Designing a minibinder against RimP

An asparagine sits at the centre of this site on ribosome maturation factor RimP from Duncaniella, where a helix runs beside an exposed strand. The starting design, a 66-residue minibinder, touches it with both its first strand and its first helix. All structures and outcomes here are computed, and none is measured in an experiment.

Target sequence: MIEREKIAGLVERAIESTDAYVVDVTVSEDNDIVVELDSATGVDLDFCSEVNRLLNEALDRDVEDYSLEVGTASLSAPFKVRRQYEKHIGDDVDVLTCDGRKLKGRLTSVSEDGSEFTIEVTRKVKLAGEKRPRQVAEPLTLAVADCRQVAYHFDF

Starting binder: VLPIAEVPVAKPVKYTGKFLIVRVELRGFERSKSIPLDGPPTDEQYAEVEAAIREFAAELRREIAQ

The predicted pose of the binder on its target:
């Protein structure tokens, strides 16, 4: 059985000179290896082929059979790592909390340890003396642990 | 709504021991190529995968735009 940490280390070495980062690495009991990558700018996503090649060179097929898939994270997939939050600062995101609340807002920050993030939620309020309600953006800080999903919001 | 040219293309590259497989997917449409192997994949076979990624992405964008 191939160790996940060995794969993660090889991947980190393969991408260290780029703006790419690891979203996920899994290794099944059958040695089915899946590596999911992303980058801050989206540049050079053809890099999956290069990483596949480098990992195959580093792995010893004389020991065990394996399969190796290297791909990119889907834009529609929920965020898994702090770097995905960081990448999407300034973008609208959809949030599903663990207690079932659905929120939409503009992602403005993520904490340094990745445990919390802040969105600006826009709502209409009517201030005293105003004839019409106006839109107000209010910050809302949420714990990642309290959220089931945070993902890029597509305007459809 | 993102223009079709800006929608990210999913492009996993998979090695199974006997095949090197590329799948390019965009909005439910896909193209794939399987390269049979008789040993470790060569640099030329990986270059073929990289060319296929670019070709398939262009084909899918054209097809969806119709």
């Amino acid at each position: 059985m191939i160790e996940r940490e060995k794969i993660a280390g090889l991947v980190e070495r393969a991408i260290e000179s780029t703006d790419a980062y690891v979203v996920d690495v899994t290794v099944s009991e059958d040695n089915d290896i899946v590596v999911e990558l992303d980058s801050a700018t989206g540049v050079d996503l053809d890099f999956c082929s290069e990483v596949n090649r480098l990992l195959n060179e580093a792995l010893d097929r004389d020991v065990e059979d394996y399969s190796l898939e290297v791909g990119t994270a889907s834009l529609s997939a929920p965020f898994k790592v702090r770097r995905q939050y960081e990448k999407h600062i300034g973008d609208d995101v959809d949030v599903l909390t663990c207690d079932g609340r659905k929120l939409k807002g503009r992602l403005t920050s993520v904490s340094e340890d990745g445990s919390e993030f802040t969105i600006e939620v826009t709502r209409k309020v009517k201030l005293a003396g105003e004839k019409r309600p106006r839109q107000v953006a209010e910050p809302l800080t949420l714990a990642v642990a309290d959220c089931r999903q945070v993902a890029y919001h597509f305007d459809f | 709504v993102l223009p079709i040219a800006e929608v990210p293309v999913a492009k996993p590259v998979k090695y199974t021991g006997k095949f090197l497989i590329v799948r390019v997917e965009l909005r439910g449409f896909e193209r794939s190529k399987s390269i049979p192997l008789d040993g470790p994949p060569t640099d030329e076979q990986y270059a073929e995968v990289e060319a296929a990624i670019r070709e398939f992405a262009a084909e899918l964008r054209r097809e969806i735009a119709q």

1. Problem: What does Y15R do in the binder's first strand? Solution: Computed binding goes down sharply. Y15 lies against target N56, R61 and Y66, hydrogen-bonds to R61 and pairs backbones with L68. The mutant cannot be placed reliably, perhaps because arginine brings a positive charge near target R61.

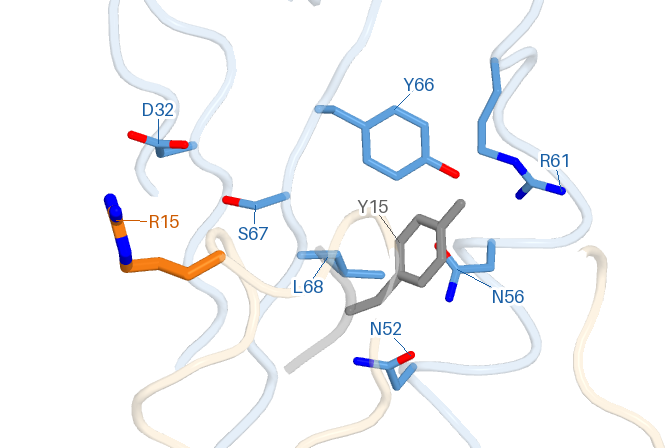
Y15R overlaid on the earlier pose, with the old side chain gray, the new one orange and target residues, including N56, R61 and Y66, blue. Each close-up shows one of several predicted models, with close polar atoms joined by dashes; some don't hold up in repeat predictions, and the text doesn't count them.

2. Problem: How does the binder loop mutation V9T fare? Solution: Computed binding holds about level. Valine grazes target T72, and threonine grazes both T72 and L45, while binder K11 loses its contact with L45. The starting design stays.

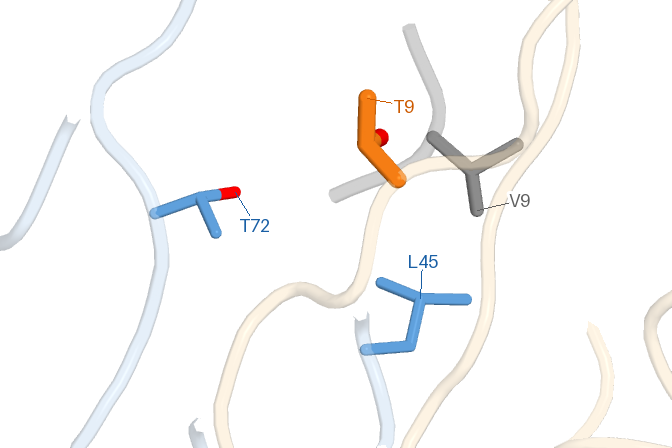
V9T beside target L45 and T72.

3. Problem: What follows from T16K, just past the binder's first strand? Solution: Computed binding goes far down. T16 only brushes target Y66 and S67, and the mutant has no dependable pose, so the contacts do not explain the loss.

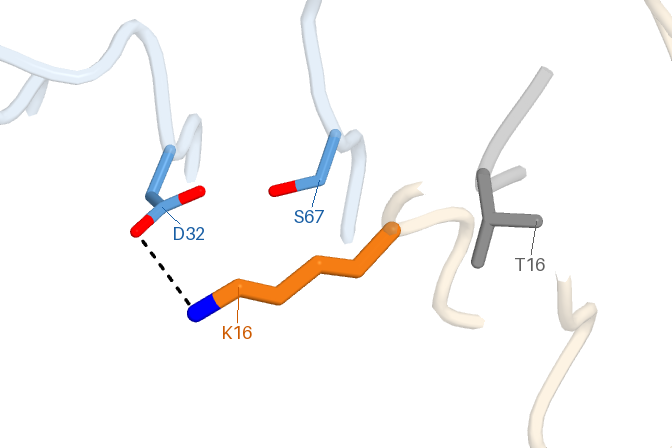
T16K with target D32 and S67.

4. Problem: What does V1Q+A5D do in the binder's opening loop? Solution: Computed binding goes up, making this the best design so far. V1 skims target F156, whereas Q1 skims Y152, H153 and D155, and binder L2 gains a backbone hydrogen bond to target Y152. Position 5 makes no lasting contact either way. The new bond may help, but neither mutation is tested alone.

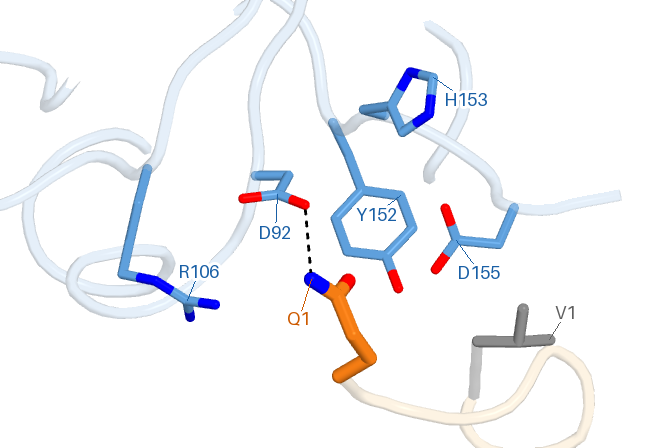
V1Q near target Y152, H153 and D155, with the old binder overlaid on the new pose.

5. Problem: How does R54M in the binder's helix turn out? Solution: It sends computed binding steeply down. R54 forms a salt bridge with target D46, which neutral methionine cannot make. That loss is a likely cause, though the mutant's placement is uncertain.

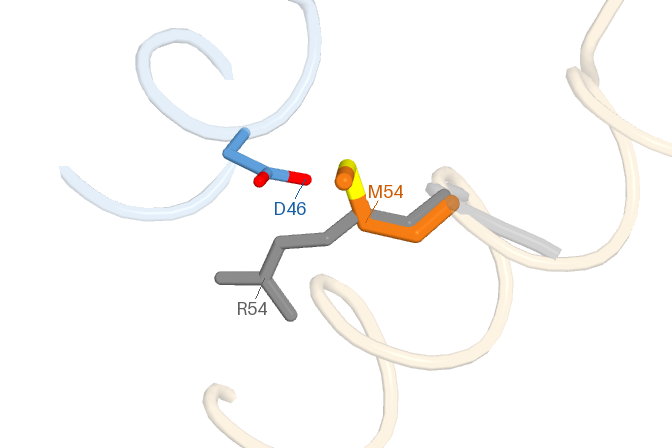
R54M overlaid on the earlier pose, beside target D46.

6. Problem: What about Y46T+R54M, both in that helix? Solution: Computed binding again goes far down. Binder Y46 hydrogen-bonds to target N52 and N56 and rests against N52 and R53, a reach that threonine probably lacks. No reliable pose emerges, and since R54M alone causes a large loss, the share of Y46T is unknown.

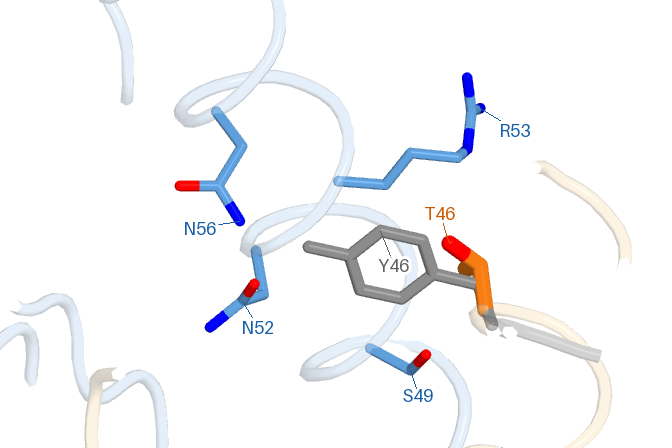
Y46T overlaid on the earlier pose, near target N52, R53 and N56.

7. Problem: What comes of I4L in the binder's opening loop? Solution: Computed binding goes up, and the mutation is carried forward. Neither side chain touches the target consistently, so the contacts leave the gain unexplained.

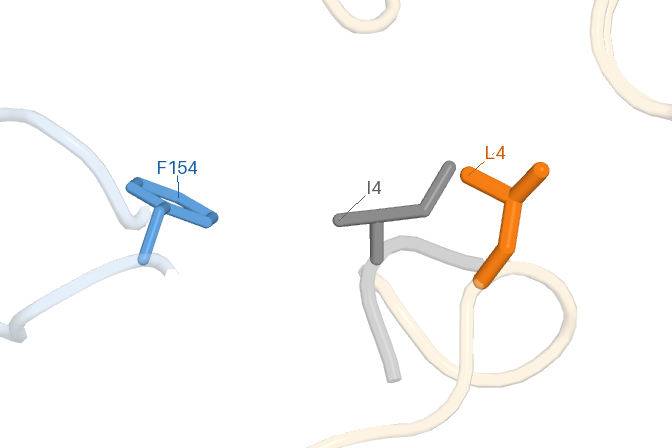
I4L with target F154.

8. Problem: How does P12V affect the binder's first strand? Solution: Computed binding goes up, and V12 is kept. Both residues lie against target E69, but binder K11 now makes backbone hydrogen bonds with target T72, and binder A10 meets target S74. Binder D43 also ceases to sit near like-charged target E57. Valine suits a strand better than proline does, which probably lets the pairing extend.

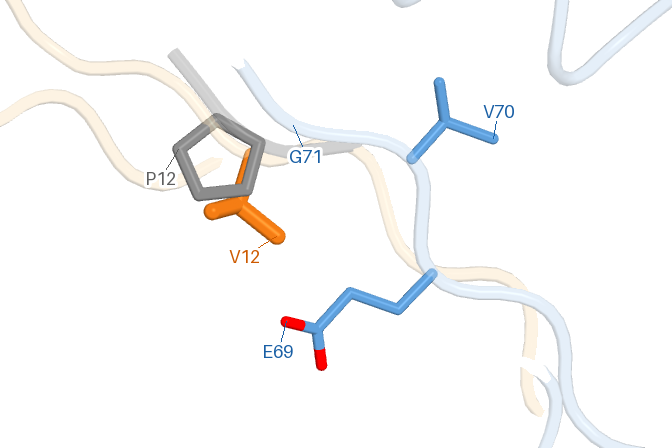
P12V alongside target E69, V70 and G71.

9. Problem: What happens with V13F+E50K, in the binder's strand and helix? Solution: Computed binding goes down. V13 nestles against target C48, S49 and N52 and pairs backbones with V70, whereas F13 lies on E69 in a shifted pose. Binder K50 gains a salt bridge with target E50 but lacks the old hydrogen bond to S49, and binder Q1 and L2 lose theirs too. The ring may be too large for the valine's niche, though either mutation could be responsible.

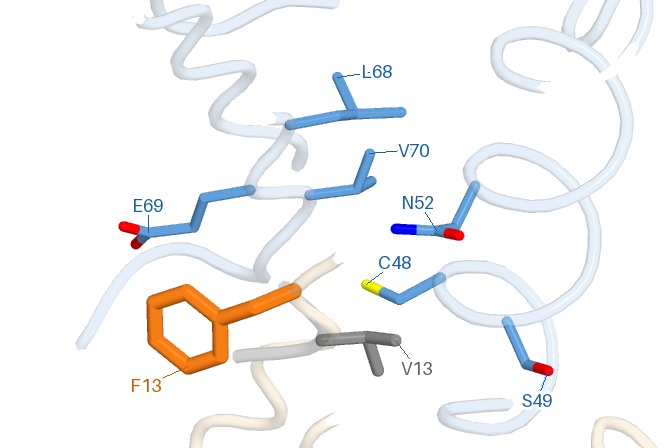
V13F among target C48, S49, N52 and E69.

10. Problem: What does Y15R do when made in the best design so far? Solution: Computed binding goes down heavily here too. The pose shifts, and R15 forms a salt bridge with target D32 and touches S67, giving up the tyrosine's contacts with N56, R61, Y66 and L68. The new charge pair apparently cannot make up for the lost packing and backbone pairing.

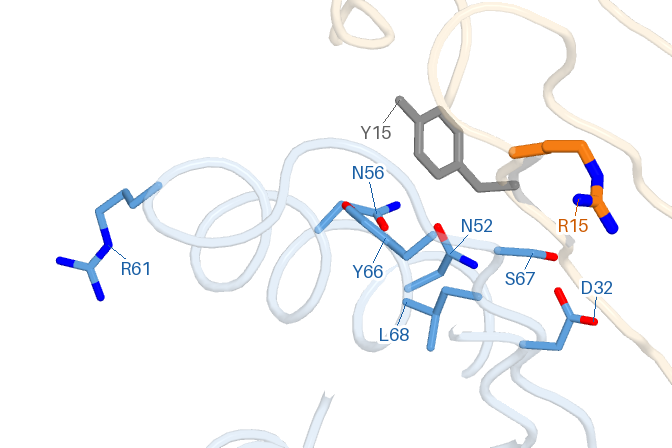
Y15R with target D32, R61, Y66 and S67.

11. Problem: How does V7F+Y46L, in the binder's opening loop and helix, fare? Solution: Computed binding goes a long way down. V7 only grazes target L75 and F154, while Y46 makes hydrogen bonds to target N52 and N56 that a leucine side chain cannot. With no trustworthy pose and neither mutation tested alone, the cause stays open.

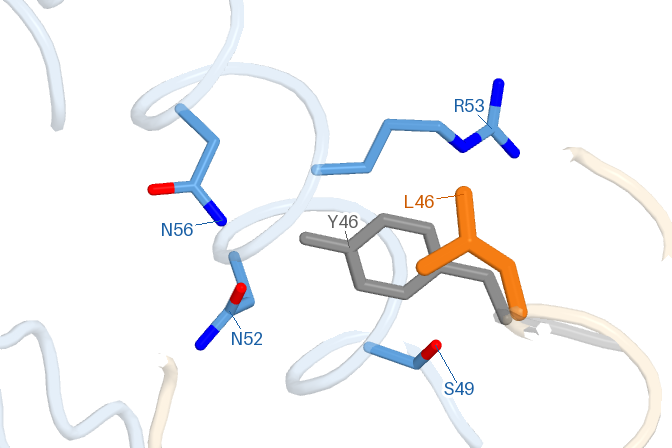
Y46L overlaid on the earlier pose, facing target N52, R53 and N56.

12. Problem: What results from V13S+G17Y, in the binder's first strand and the loop after it? Solution: Computed binding goes down. The binder shifts, and S13 hydrogen-bonds to target E69, away from the valine's place by C48, S49 and N52. Y17 rests on target D60, where glycine only brushed R61. Small, polar serine may fill the niche poorly, but G17Y could also contribute.

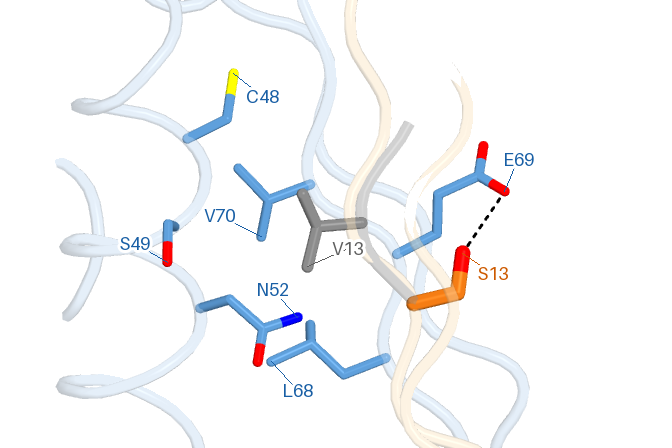
V13S among target C48, S49, N52 and E69.

13. Problem: What does V9P+K11V do where the binder's loop joins its first strand? Solution: Computed binding goes up, and both mutations are kept. P9 settles against target L45, while V11 gives up the lysine's contacts with L45 but retains the backbone hydrogen bonds to T72. Proline may stiffen the loop and valine may steady the strand, although their effects are not separated.

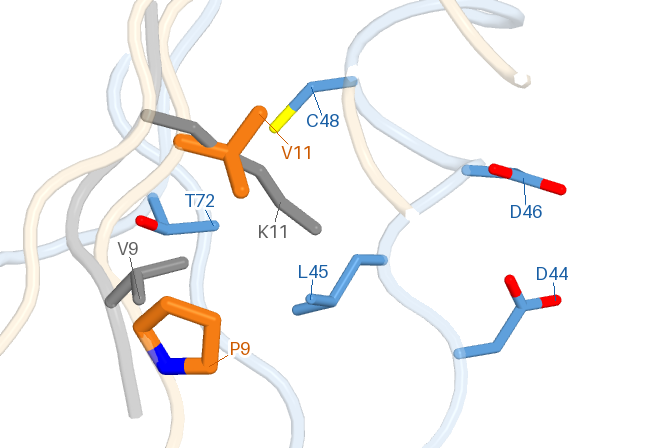
V9P+K11V near target L45 and T72.

14. Problem: What is the effect of L4M+R27L, in two binder loops? Solution: The pair takes computed binding up and joins the best design so far. M4 reaches target F156, which L27 touches just as R27 did. Binder Q1 gains contacts with target D92 and Y152, while binder P9 eases off target L45. Two nonpolar side chains plausibly suit the ring of F156, but neither can be credited alone.

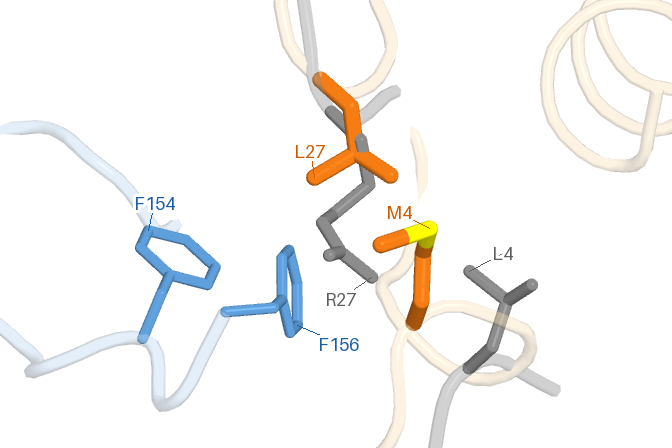
L4M+R27L beside target F154 and F156.

15. Problem: How does the binder respond to M4A? Solution: Computed binding is essentially unchanged, and M4 stays. Alanine still touches target F156, suggesting that a long side chain is not needed here.

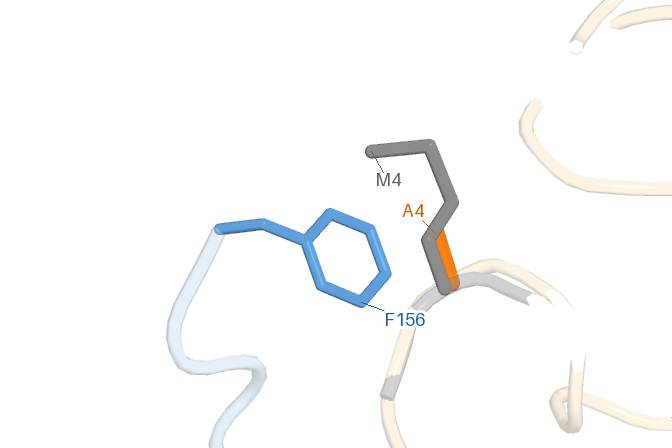
M4A next to target F156.

16. Problem: What does E50N do in the binder's helix? Solution: Computed binding stays about the same, so the glutamate remains. Asparagine keeps the hydrogen bond to target S49 and removes a negative charge near target D46 and E50. Binder Y15 loses its hydrogen bond to target R61, so small gains and losses may cancel.

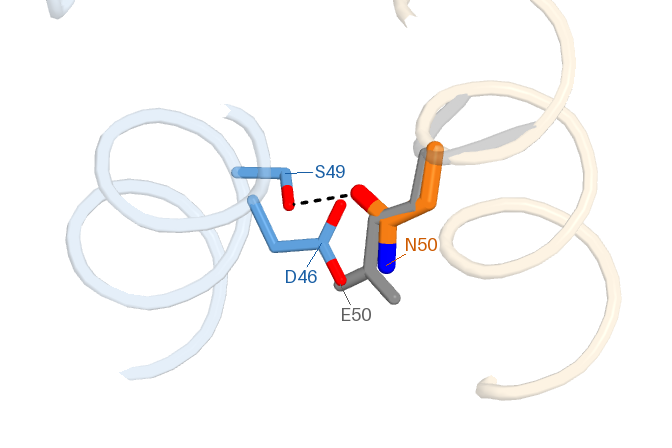
Binder E50N with target D46 and S49.

17. Problem: What comes of P9G+L20K, in the binder's opening loop and second strand? Solution: Computed binding goes down sharply. P9 only skims target L45 and T72, and L20 skims N52, so the contacts say little about why the mutant lacks a reliable pose. Glycine could loosen the loop, or lysine could disturb the binder's fold.

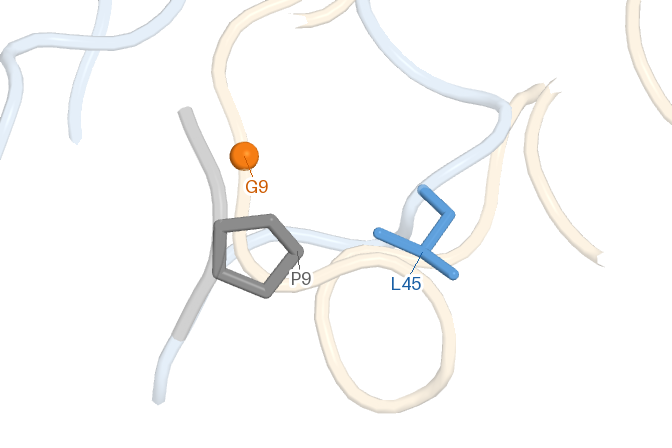
P9G overlaid on the earlier pose, near target L45.

18. Problem: How does Y15I in the binder's first strand turn out? Solution: Computed binding hardly moves, and Y15 is retained. Isoleucine loses target R61 and Y66 but lies against N56 and L68 and preserves the backbone pairing with L68. Set beside Y15R, this suggests that uncharged bulk matters more than the aromatic ring.

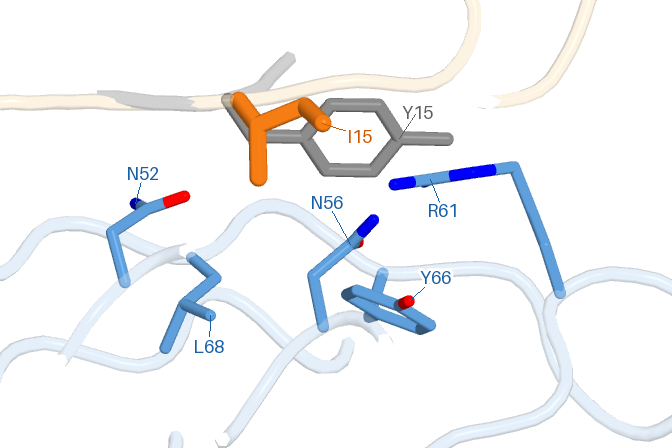
Y15I among target N56, R61, Y66 and L68.

19. Problem: What happens with Q1Y+V13I, at the binder's tip and in its first strand? Solution: Computed binding goes down. Y1 keeps only target D155, losing the glutamine's packing with D91, D92 and Y152 and its hydrogen bonds to the backbones of D92 and H153. I13 retains the valine's contacts, though binder Y15 loses its bond to target R61. The contacts point toward Q1Y without clearing V13I.

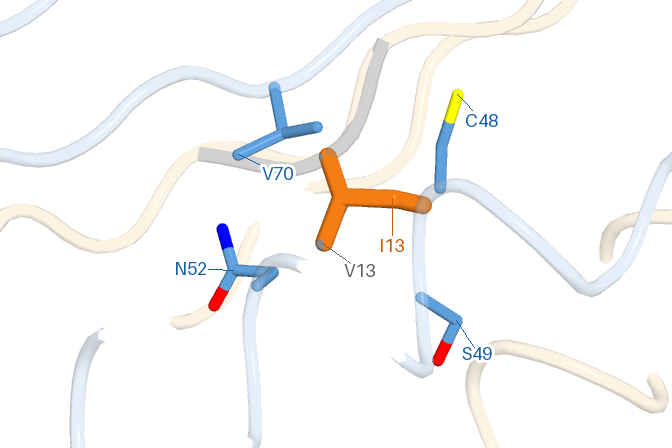
V13I with target C48, S49, N52 and V70.

The best design overall is mutant 14, which carries V1Q+I4M+A5D+V9P+K11V+P12V+R27L. Its computed binding is far above that of the start, and its interface is predicted with confidence.

Final binder: QLPMDEVPPAVVVKYTGKFLIVRVELLGFERSKSIPLDGPPTDEQYAEVEAAIREFAAELRREIAQ

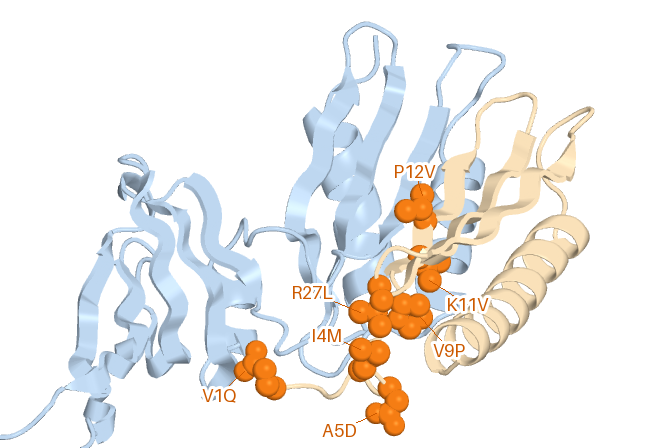
The final complex, with the target pale blue, the binder pale orange and the side chains that differ from the start as orange spheres.

What does this target want from a binder? The predictions favor a strand at binder positions 11 to 15 whose backbone pairs with target T72, V70 and L68. Valines suit positions 11 to 13, with V13 fitted against target C48, S49 and N52, and position 15 takes a bulky, uncharged residue such as tyrosine or isoleucine.

On the binder's helix, they favor R54 opposite target D46. Y46 bonds to target N52 and N56, although it is never changed alone, and position 50 accepts glutamate or asparagine as a partner for target S49. Near the target's tail, the favored design has a hydrogen-bonding glutamine at position 1 and nonpolar residues at 4 and 27 around target F156.

The predictions argue against proline at binder position 12, arginine at 15, lysine at 16 and methionine at 54. Replacing V13 or Y46, and making Q1Y or P9G+L20K, also look unfavorable, but that evidence comes only from paired mutations.